Interviewer: The target is a Cupin 2 conserved barrel domain-containing protein from Candidatus Kaiserbacteria: MEKHVIVRKGEISEMLASPSNPGKKMFPPFGGFEGQKSAFRLLEDTTVSNSPEIHETEGDLWLCLQGEVQFTCGGTLTEPQEVAPNEISGRAIEGSETMTLHEGDWLWIPPGVAHMHAAEKTTRLIIIKIPGLTKS

The starting binder is a nanobody, numbered sequentially along its chain: EVQLVESGGGLVQPGGSLRLSCTTSTSDFDVLLMGWYRQAPGKQRELVASITSDLKIRYADSMKGRFTISRDNARNTVFLEMNNLTTEDTAVYYCNALVTFEGSPIDDYWGQGTQVTVSS

The predicted pose of the binder on its target:
């Protein structure tokens, strides 16, 4: 079935050195994840942004590996629409905070928090989806 | 890398019917929401109908009873059956899809649009 996976620095370094193109690129999981689903993914954004969204039952743990990325978090989605179970998308976010992640920065976005991000140049990010099971 | 391929538009007489289809041309994406919007000359783009991957359907009020949306999840294809068309249905019809890769942010894609013209 699924098994533990180690991601070595060299594999990360090779991916970070690869050329980029405008748009979004979601890399396959690092070598050991091939053939299994994973919430641990490398995302490359170049001159793009994503749609504003809320995850009702999971959080996002982001790490900026390379470049810079602007995140907009908090506030209220305008024109919200459930697009899948527990997934809400919207037109824009009002009353939010905008911040820039630099290399090495981590960002935690809890369930229910509106967010989006944008990159003017190339950024490479790790995204880890964490189920919102830990209300206490 | 995500492309929407639309078909089925054209010229039809009032009272006629058309069936639009749109396939999201990609592998391994999770396609969350698919739908149709339209834009008549001088008007804002408006929702016609949308359908989620678990088949929850939304219609604009003016299309109620005349238009039917359906979806084939295995082929990532959405259909719009348009019946009893009137000249007020003349517009460019756009396919829209909200997609995600496993663990990625939601992103939206639009087709190039297909012209529907209702005239006698």
């Amino acid at each position: 079935m699924e098994k533990h996976v180690i991601v070595r620095k060299g594999e990360i370094s090779e991916m970070l050195a690869s050329p980029s193109n405008p748009g979004k690129k979601m890399f396959p999981p690092f070598g050991g994840f091939e053939g299994q689903k994973s919430a641990f993914r490398l995302l490359e954004d170049t001159t793009v942004s994503n749609s504003p969204e809320i995850h009702e039952t999971e959080g996002d743990l982001w790490l900026c590996l390379q470049g810079e990325v602007q995140f907009t978090c908090g506030g209220t989605l305008t024109e919200p629409q459930e697009v899948a179970p527990n997934e809400i998308s919207g037109r824009a976010i009002e009353g939010s905070e905008t911040m820039t992640l630099h290399e090495g920065d981590w960002l935690w976005i809890p369930p229910g928090v509106a967010h989006m991000h944008a990159a003017e140049k190339t950024t490479r990010l790790i995204i880890i989806k964490i189920p919102g099971l830990t209300k206490s | 890398e995500v492309q929407l391929v639309e078909s089925g538009g054209g010229l039809v007489q009032p009272g006629g019917s058309l069936r639009l289809s749109c396939t999201t041309s990609t592998s391994d994406f999770d396609v969350l929401l698919m739908g149709w919007y339209r834009q008549a000359p001088g008007k804002q783009r408006e929702l016609v109908a949308s359908i989620t991957s678990d088949l929850k359907i939304r219609y604009a009020d003016s299309m109620k009873g005349r238009f039917t949306i359906s979806r084939d999840n295995a082929r990532n294809t959405v259909f719009l059956e348009m019946n009893n068309l009137t000249t007020e249905d003349t517009a460019v019809y756009y396919c829209n899809a909200l997609v995600t890769f496993e663990g990625s942010p939601i992103d939206d894609y639009w087709g190039q649009g297909t012209q529907v013209t209702v005239s006698s």

Designer: Every structure and binding outcome here is predicted by computation, and none is measured.

Interviewer: If Phe101 to Ile, Ser104 to Asp and Asp108 to Asn go into the binder's CDR3 loop, is the complex more or less stable?

Designer: About equally stable, by prediction, so the starting design stays the current lead. Ile101 rests on target Met26 as Phe did. Asp104 gains a hydrogen bond to target His55 but lies near the acidic Glu53 and Asp60, while Asn108 loses the hydrogen bond to target Ser51. Gains and losses may cancel.

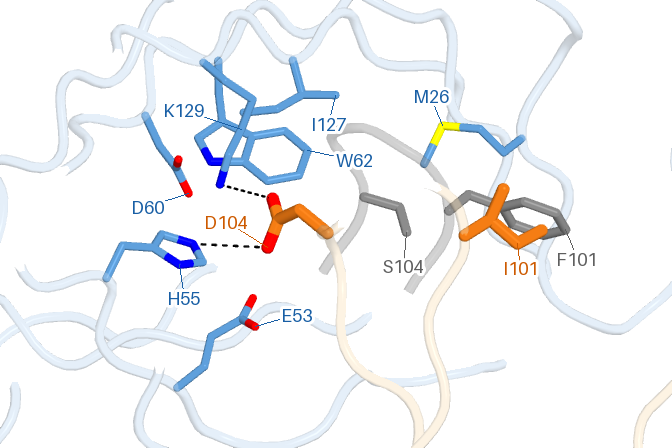
Ser104 to Asp and Phe101 to Ile, with old side chains gray, new ones orange, and target residues including Met26, Glu53 and His55 blue. These views use one predicted model apiece and draw its polar contacts as dashes; a bond that most other predictions lack is treated as absent in the text.

Interviewer: True or false: Pro105 to Asp with Ile106 to Phe, also in CDR3, favors binding.

Designer: True, as modelled, and this becomes the current lead. Pro105 offered only packing, whereas Asp forms a salt bridge with target Lys129 and a hydrogen bond to His55, despite acidic neighbors. Phe106 keeps the backbone hydrogen bonds to target Ser51 and Glu53, and its larger side chain reaches Val83, Glu87 and Ser89. Either mutation could supply the gain.

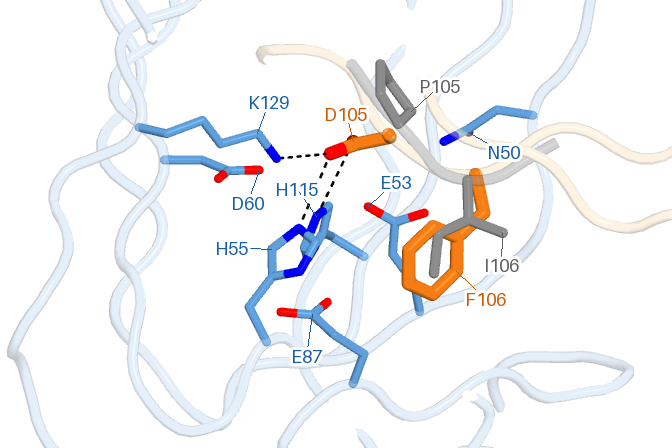
Pro105 to Asp and Ile106 to Phe, with target His55, Glu87 and Lys129.

Interviewer: With Leu32 to Ile in CDR1, plus Phe101 to Arg and Ser104 to Leu, does the binder become less sticky?

Designer: No, it is predicted to be stickier, and all three carry forward. Arg101 still lies against target Met26 and, though near the positive Lys24, adds a salt bridge with Asp45 and hydrogen bonds to the Lys25 and Glu44 backbone. Leu104 meets target Arg41, Ile127 and Lys129, where Ser met Met26. Ile32 touches target Ala84 as well as Val83. The longer side chains at 101 and 104 plausibly help by engaging more surface.

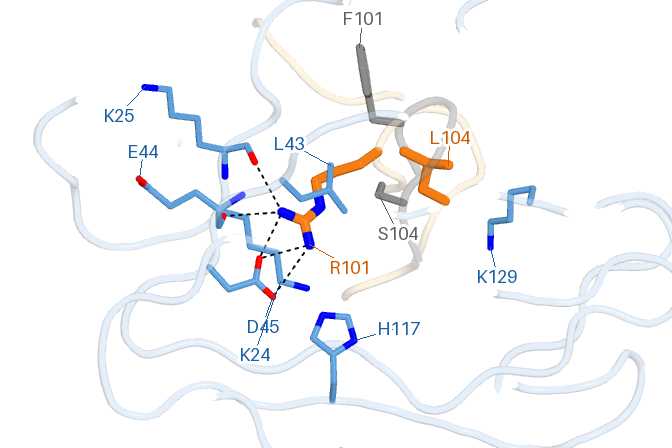
Phe101 to Arg and Ser104 to Leu, with target Lys24, Asp45 and Lys129.

Interviewer: What is the expected outcome of Gly103 to Tyr and Leu104 to Ile?

Designer: Probably improved binding, making this the current lead. Gly103 hardly reached the target, while the Tyr ring lies against target Ala84 and Glu87. Ile104 keeps target Ile127 and trades Arg41 and Lys129 for the hydrophobic Leu43 and Trp62, its backbone bonding to His55. Added packing may explain the gain, but the credit can't be divided.

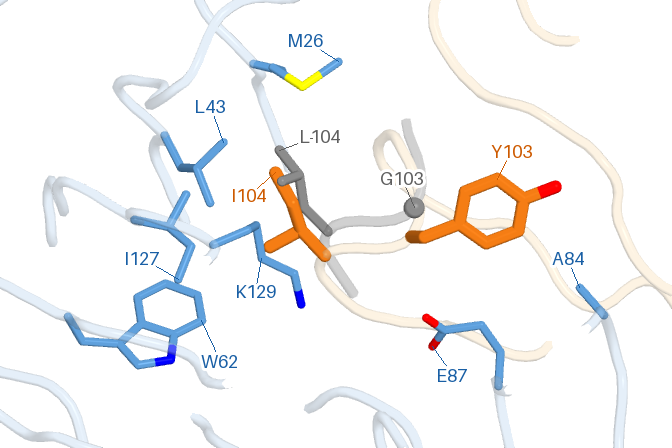
Leu104 to Ile and Gly103 to Tyr, with target Leu43, Trp62, Ala84 and Glu87.

Interviewer: Do Ile32 to Val, Thr52 to Asn in CDR2, and Asp107 to Gln improve or worsen binding?

Designer: Neither; the prediction looks neutral, and the lead stands. Val32 still touches target Val83, but Asn52 mostly loses Thr's contact there. Gln107 swaps a salt bridge with target Lys24 for a hydrogen bond to Asn50, suggesting that this binder position can do without a charge.

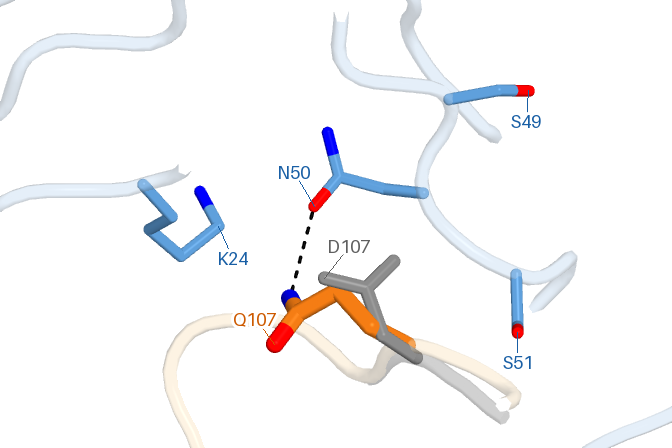
Asp107 to Gln, with target Lys24 and Asn50.

Interviewer: What happens to binding with Asp54 to Glu, Val99 to Leu and Asp107 to Phe?

Designer: It improves in the model, and all three join the current lead. Phe107 gives up the salt bridge but stays against target Lys24, whose long hydrocarbon stem can suit a ring. Like their predecessors, Glu54 only grazes target Pro85 and Leu99 makes no lasting contact. Elsewhere, binder Leu33 and Ser50 gain contacts with target Gln81, so the benefit may be partly indirect.

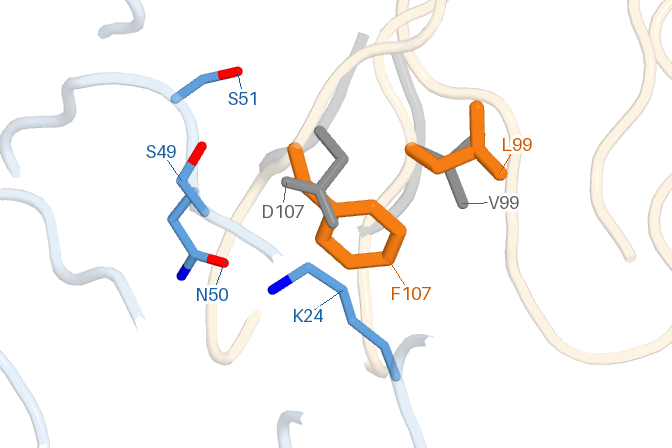
Asp107 to Phe and Val99 to Leu, with target Lys24 and Asn50.

Interviewer: If Leu98 to Ile, Ile104 to Leu and Tyr109 to Glu go into CDR3, is the complex more or less stable?

Designer: Less stable, by prediction, so they are dropped. Ile98 largely loses Leu's contact with target Val83, perhaps because it branches closer to the backbone. Leu104 trades packing against target Met26 for Lys129. Neither residue at binder position 109 makes steady contact.

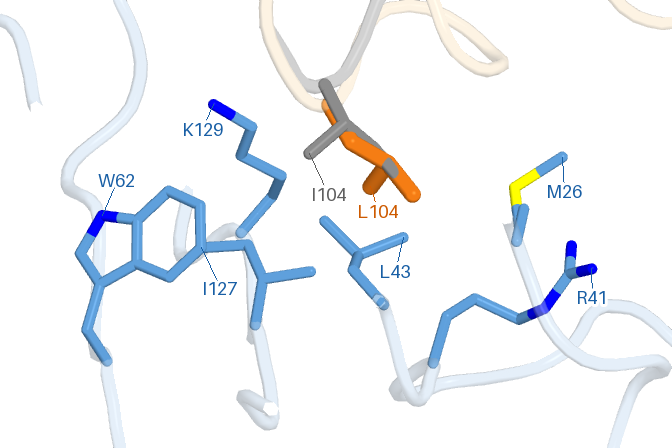
Ile104 to Leu, with target Met26, Arg41, Ile127 and Lys129.

Interviewer: True or false: against the current lead, Ile32 to Leu, Leu98 to Ile and Asp108 to Ser favor binding.

Designer: False; they are predicted to disfavor it, and the lead holds. Both hydrophobic replacements still touch target Val83. Ser108 keeps the backbone hydrogen bond to target Ser51 but loses the one from Asp's side chain, a possible cost that this step doesn't isolate.

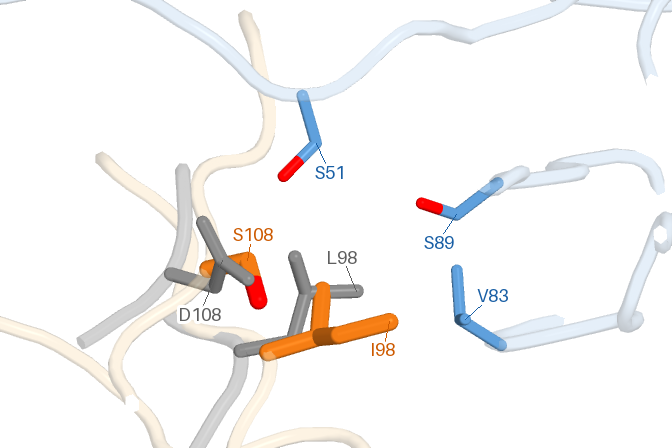
Leu98 to Ile and Asp108 to Ser, with target Ser51, Val83 and Ser89.

Interviewer: With just Leu98 to Ile and Ile104 to Leu, does the binder become less sticky?

Designer: Yes, far less sticky as modelled, so neither is kept. Ile98 leaves target Val83, Leu104 loses target Ile127, and binder Arg101 loses its bond to the target's Lys25 backbone. Shape seems to matter even between isomers. The contacts don't explain why this pair suffers less alongside Tyr109 to Glu.

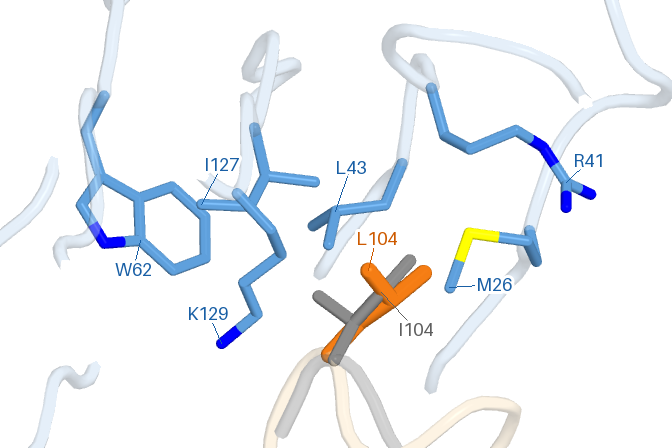
Ile104 to Leu, with target Met26, Arg41, Ile127 and Lys129.

Interviewer: What outcome is expected from Arg101 to Ser, Tyr103 to Ile and Asp105 to Arg?

Designer: Probably greatly diminished binding, and the lead is unchanged. The binder can't be placed reliably, so its new contacts are unknown. Ser is presumably too short to replace Arg101's links to target Lys25, Glu44 and Asp45, but losing the ring at 103 or reversing the charge at 105 could also matter.

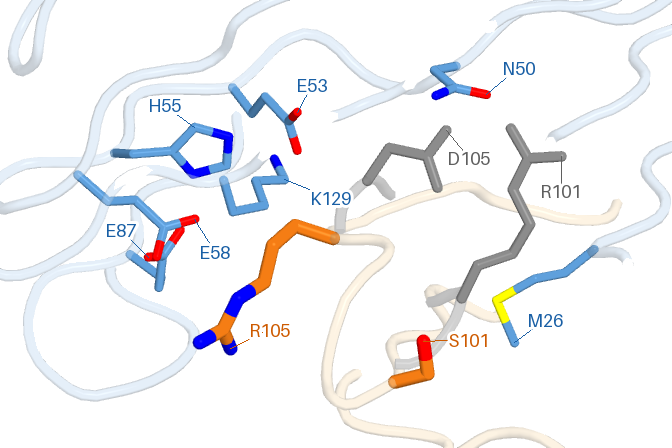
Asp105 to Arg and Arg101 to Ser, with target Met26, Asn50 and Glu53.

Interviewer: Can you tell me whether Leu33 to Pro, Asp105 to Gly and Asp108 to Glu improve or worsen binding?

Designer: They sharply worsen predicted binding and are discarded. No trustworthy arrangement of the complex emerges. In the lead, Leu33 touches target Gln81 and Val83, while the two aspartates bond to target Asn50 and Ser51. Proline restricts a backbone and glycine loosens it, so altered loop shapes are one possibility.

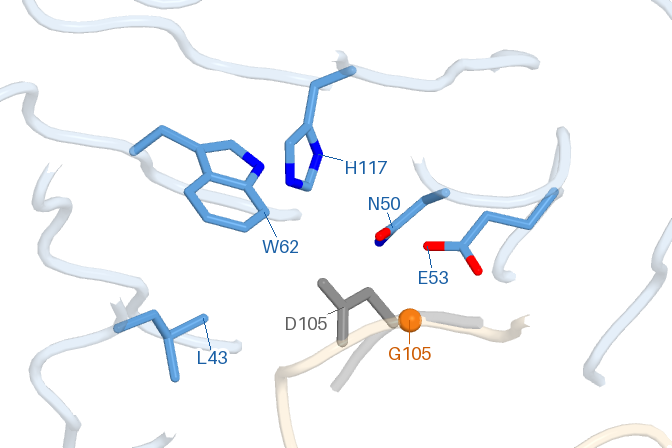
Asp105 to Gly, with target Asn50, Glu53 and His117.

Interviewer: What happens if we go with Ser50 to Pro and Arg58 to Gln in CDR2, plus Leu98 to Gly?

Designer: Predicted binding gets much weaker, so the lead stays. The pose is too uncertain to read. Binder Arg58 only brushed the target, but Pro lacks the hydroxyl that Ser50 offers target Gln81, and Gly has no side chain to cover target Val83. Either loss might contribute.

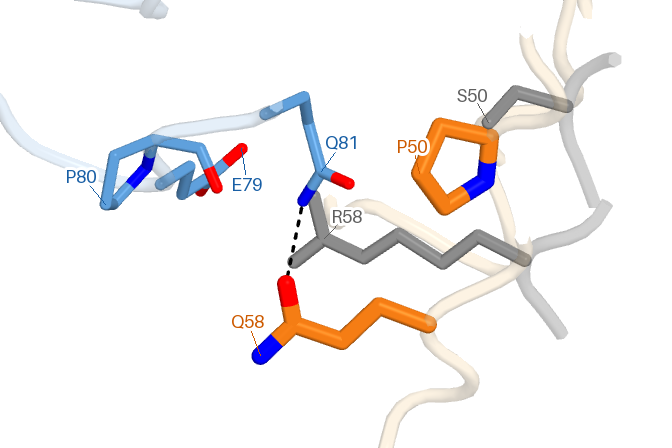
Arg58 to Gln and Ser50 to Pro, with target Glu79, Pro80 and Gln81.

Interviewer: If only Ile32 to Leu and Leu98 to Ile go in, is the complex more or less stable?

Designer: Less stable in the model, and neither carries forward. Both still touch target Val83, yet binder Ile104 and Asp105 lose their hydrogen bonds to target Lys129 and Asn50, hinting at a shifted fit. The pair evidently loses ground even without Asp108 to Ser.

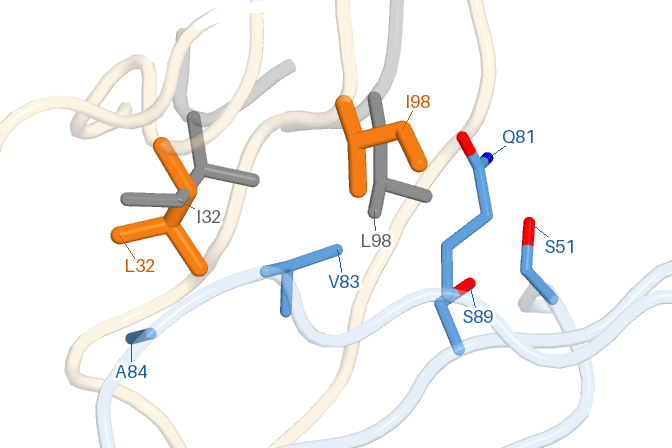
Leu98 to Ile and Ile32 to Leu, with target Gln81, Val83 and Ala84.

Interviewer: True or false: Arg58 to Ser, Phe106 to His and Phe107 to Tyr favor binding.

Designer: False; computed binding falls, and the lead remains. His106 keeps the backbone bonds and adds a hydrogen bond to target Glu87, but loses Val83. Tyr107 sits against target Lys24 as Phe did, and binder position 58 stays peripheral. The new polar bond may not repay the lost hydrophobic contact.

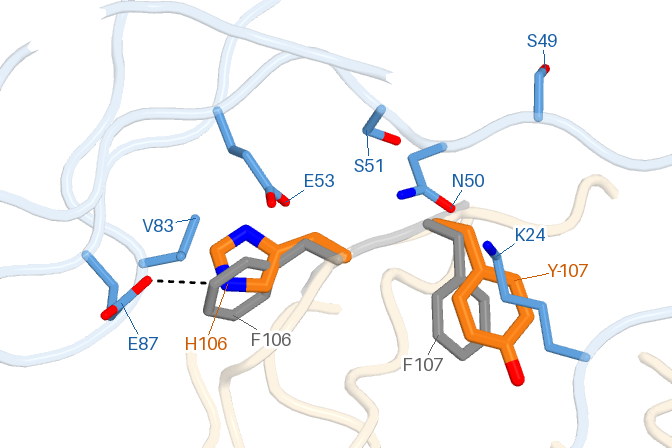
Phe106 to His and Phe107 to Tyr, with target Lys24, Val83 and Glu87.

Interviewer: Do Leu33 to Gly and Tyr103 to Asn make the binder less sticky?

Designer: Yes, by prediction, so both are set aside. Gly33 gives up Leu's contacts with target Gln81 and Val83, and Asn103 touches target Glu87 instead of Ala84. Binder Ser50 also loses its hydrogen bond. The smaller residues probably cover this stretch of the target less well.

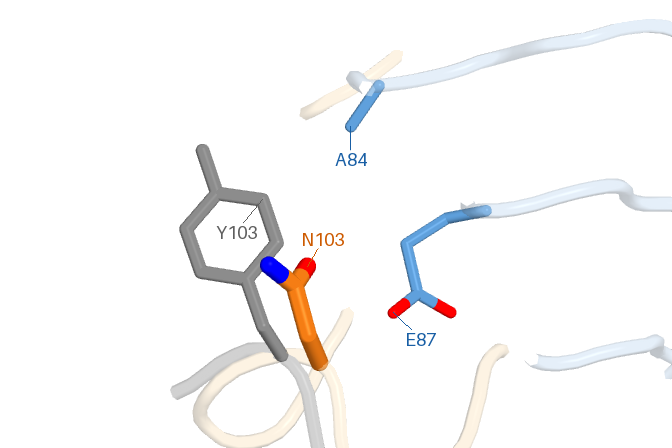
Tyr103 to Asn, with target Ala84 and Glu87.

Interviewer: What is the expected outcome of Arg101 to Phe and Asp105 to Pro?

Designer: Probably much diminished binding, so these starting residues are not restored. Phe101 rests on target Arg41, with nothing to replace the salt bridge to Asp45 or the backbone bonds. Pro105 touches target Leu43 and Trp62 but loses the bond to Asn50. Packing alone seems a poor substitute for these polar links.

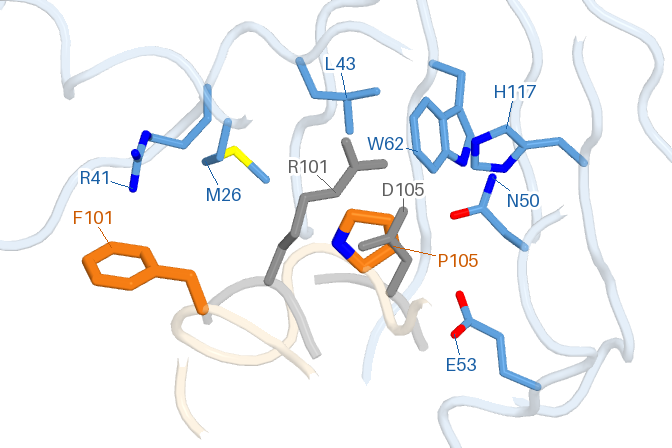
Arg101 to Phe and Asp105 to Pro, with target Arg41, Leu43, Asn50 and Trp62.

Interviewer: Do Leu98 to Ile, Arg101 to Asn and Phe107 to Leu improve or worsen binding?

Designer: They worsen it greatly in the prediction, leaving the lead in place. Asn101, shorter and uncharged, retains only target Met26 among Arg's partners. Ile98 scarcely reaches target Val83, while Leu107 keeps target Lys24 and adds Asn50. The contacts point toward the first two mutations, though neither is isolated.

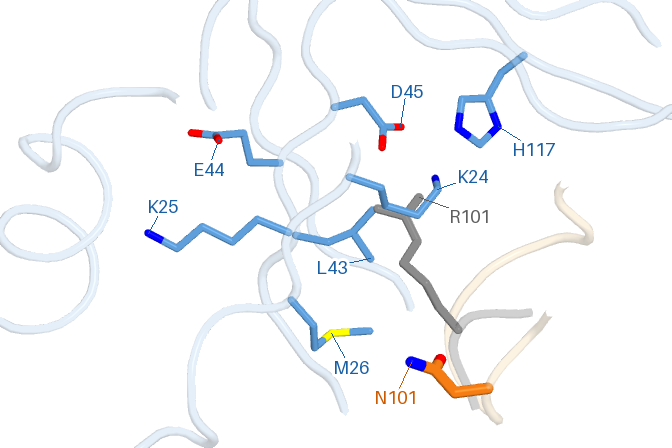
Arg101 to Asn, with target Lys25, Met26, Glu44 and Asp45.

Interviewer: What happens to binding with Glu102 to Ile and Asp105 to Glu?

Designer: It gets far weaker as modelled, and neither is kept. Ile102 loses the salt bridge with target Arg41 and the contact with Met26. The longer Glu105 leaves target Asn50 for His117 and a salt bridge with Lys24, while binder Phe29 and Arg101 lose their contacts with that lysine. The new charge pair apparently doesn't compensate.

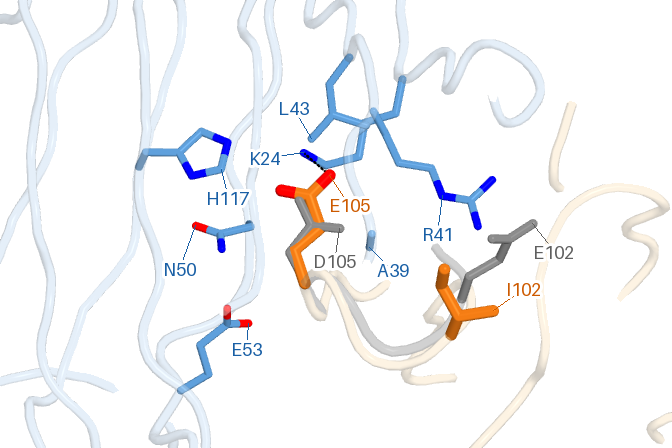
Asp105 to Glu and Glu102 to Ile, with target Lys24, Arg41, Asn50 and His117.

Interviewer: Which design comes out best overall?

Designer: The lead from step six, predicted to bind far better than the start, with a confidently modelled interface: EVQLVESGGGLVQPGGSLRLSCTTSTSDFDVILMGWYRQAPGKQRELVASITSELKIRYADSMKGRFTISRDNARNTVFLEMNNLTTEDTAVYYCNALLTREYIDFFDYWGQGTQVTVSS

It carries Leu32 to Ile, Asp54 to Glu, Val99 to Leu, Phe101 to Arg, Gly103 to Tyr, Ser104 to Ile, Pro105 to Asp, Ile106 to Phe and Asp107 to Phe.

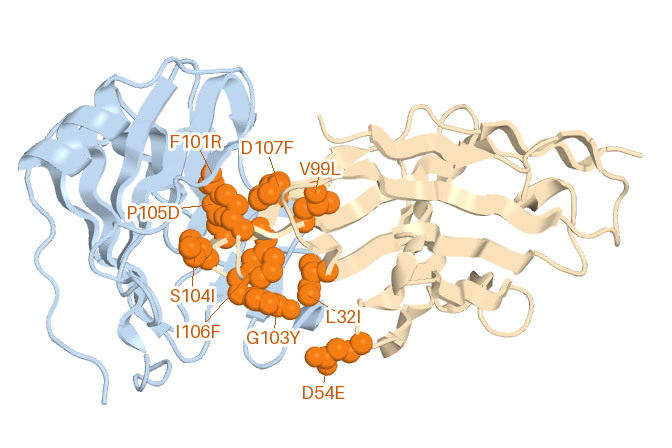
The whole final complex, with the target pale blue, the binder pale orange and side chains that differ from the start as orange spheres.

Interviewer: So what does this target want from a binder?

Designer: The predictions favor a CDR3 that combines polar anchors with close packing, though the mutations come in groups, so each preference is an inference. The anchors are Arg101 for target Asp45 and nearby backbone, Glu102 for target Arg41, and Asp105 and Asp108 for target Asn50 and Ser51.

For packing, they favor Ile104 against target Met26 and Ile127, Tyr103 on target Ala84, and Phe107 on target Lys24. Binder Phe106 bonds through its backbone to target Ser51 and Glu53, and joins binder Ile32, Leu33 and Leu98 in a hydrophobic cluster around target Val83. Nearby, binder Ser50 bonds to target Gln81.

They disfavor combinations that replace the binder's Arg101, Glu102 or Asp105, put glycine or proline in that cluster, or make position 106 polar. Even conservative swaps deserve caution: every variant containing Leu98 to Ile is predicted to bind less well.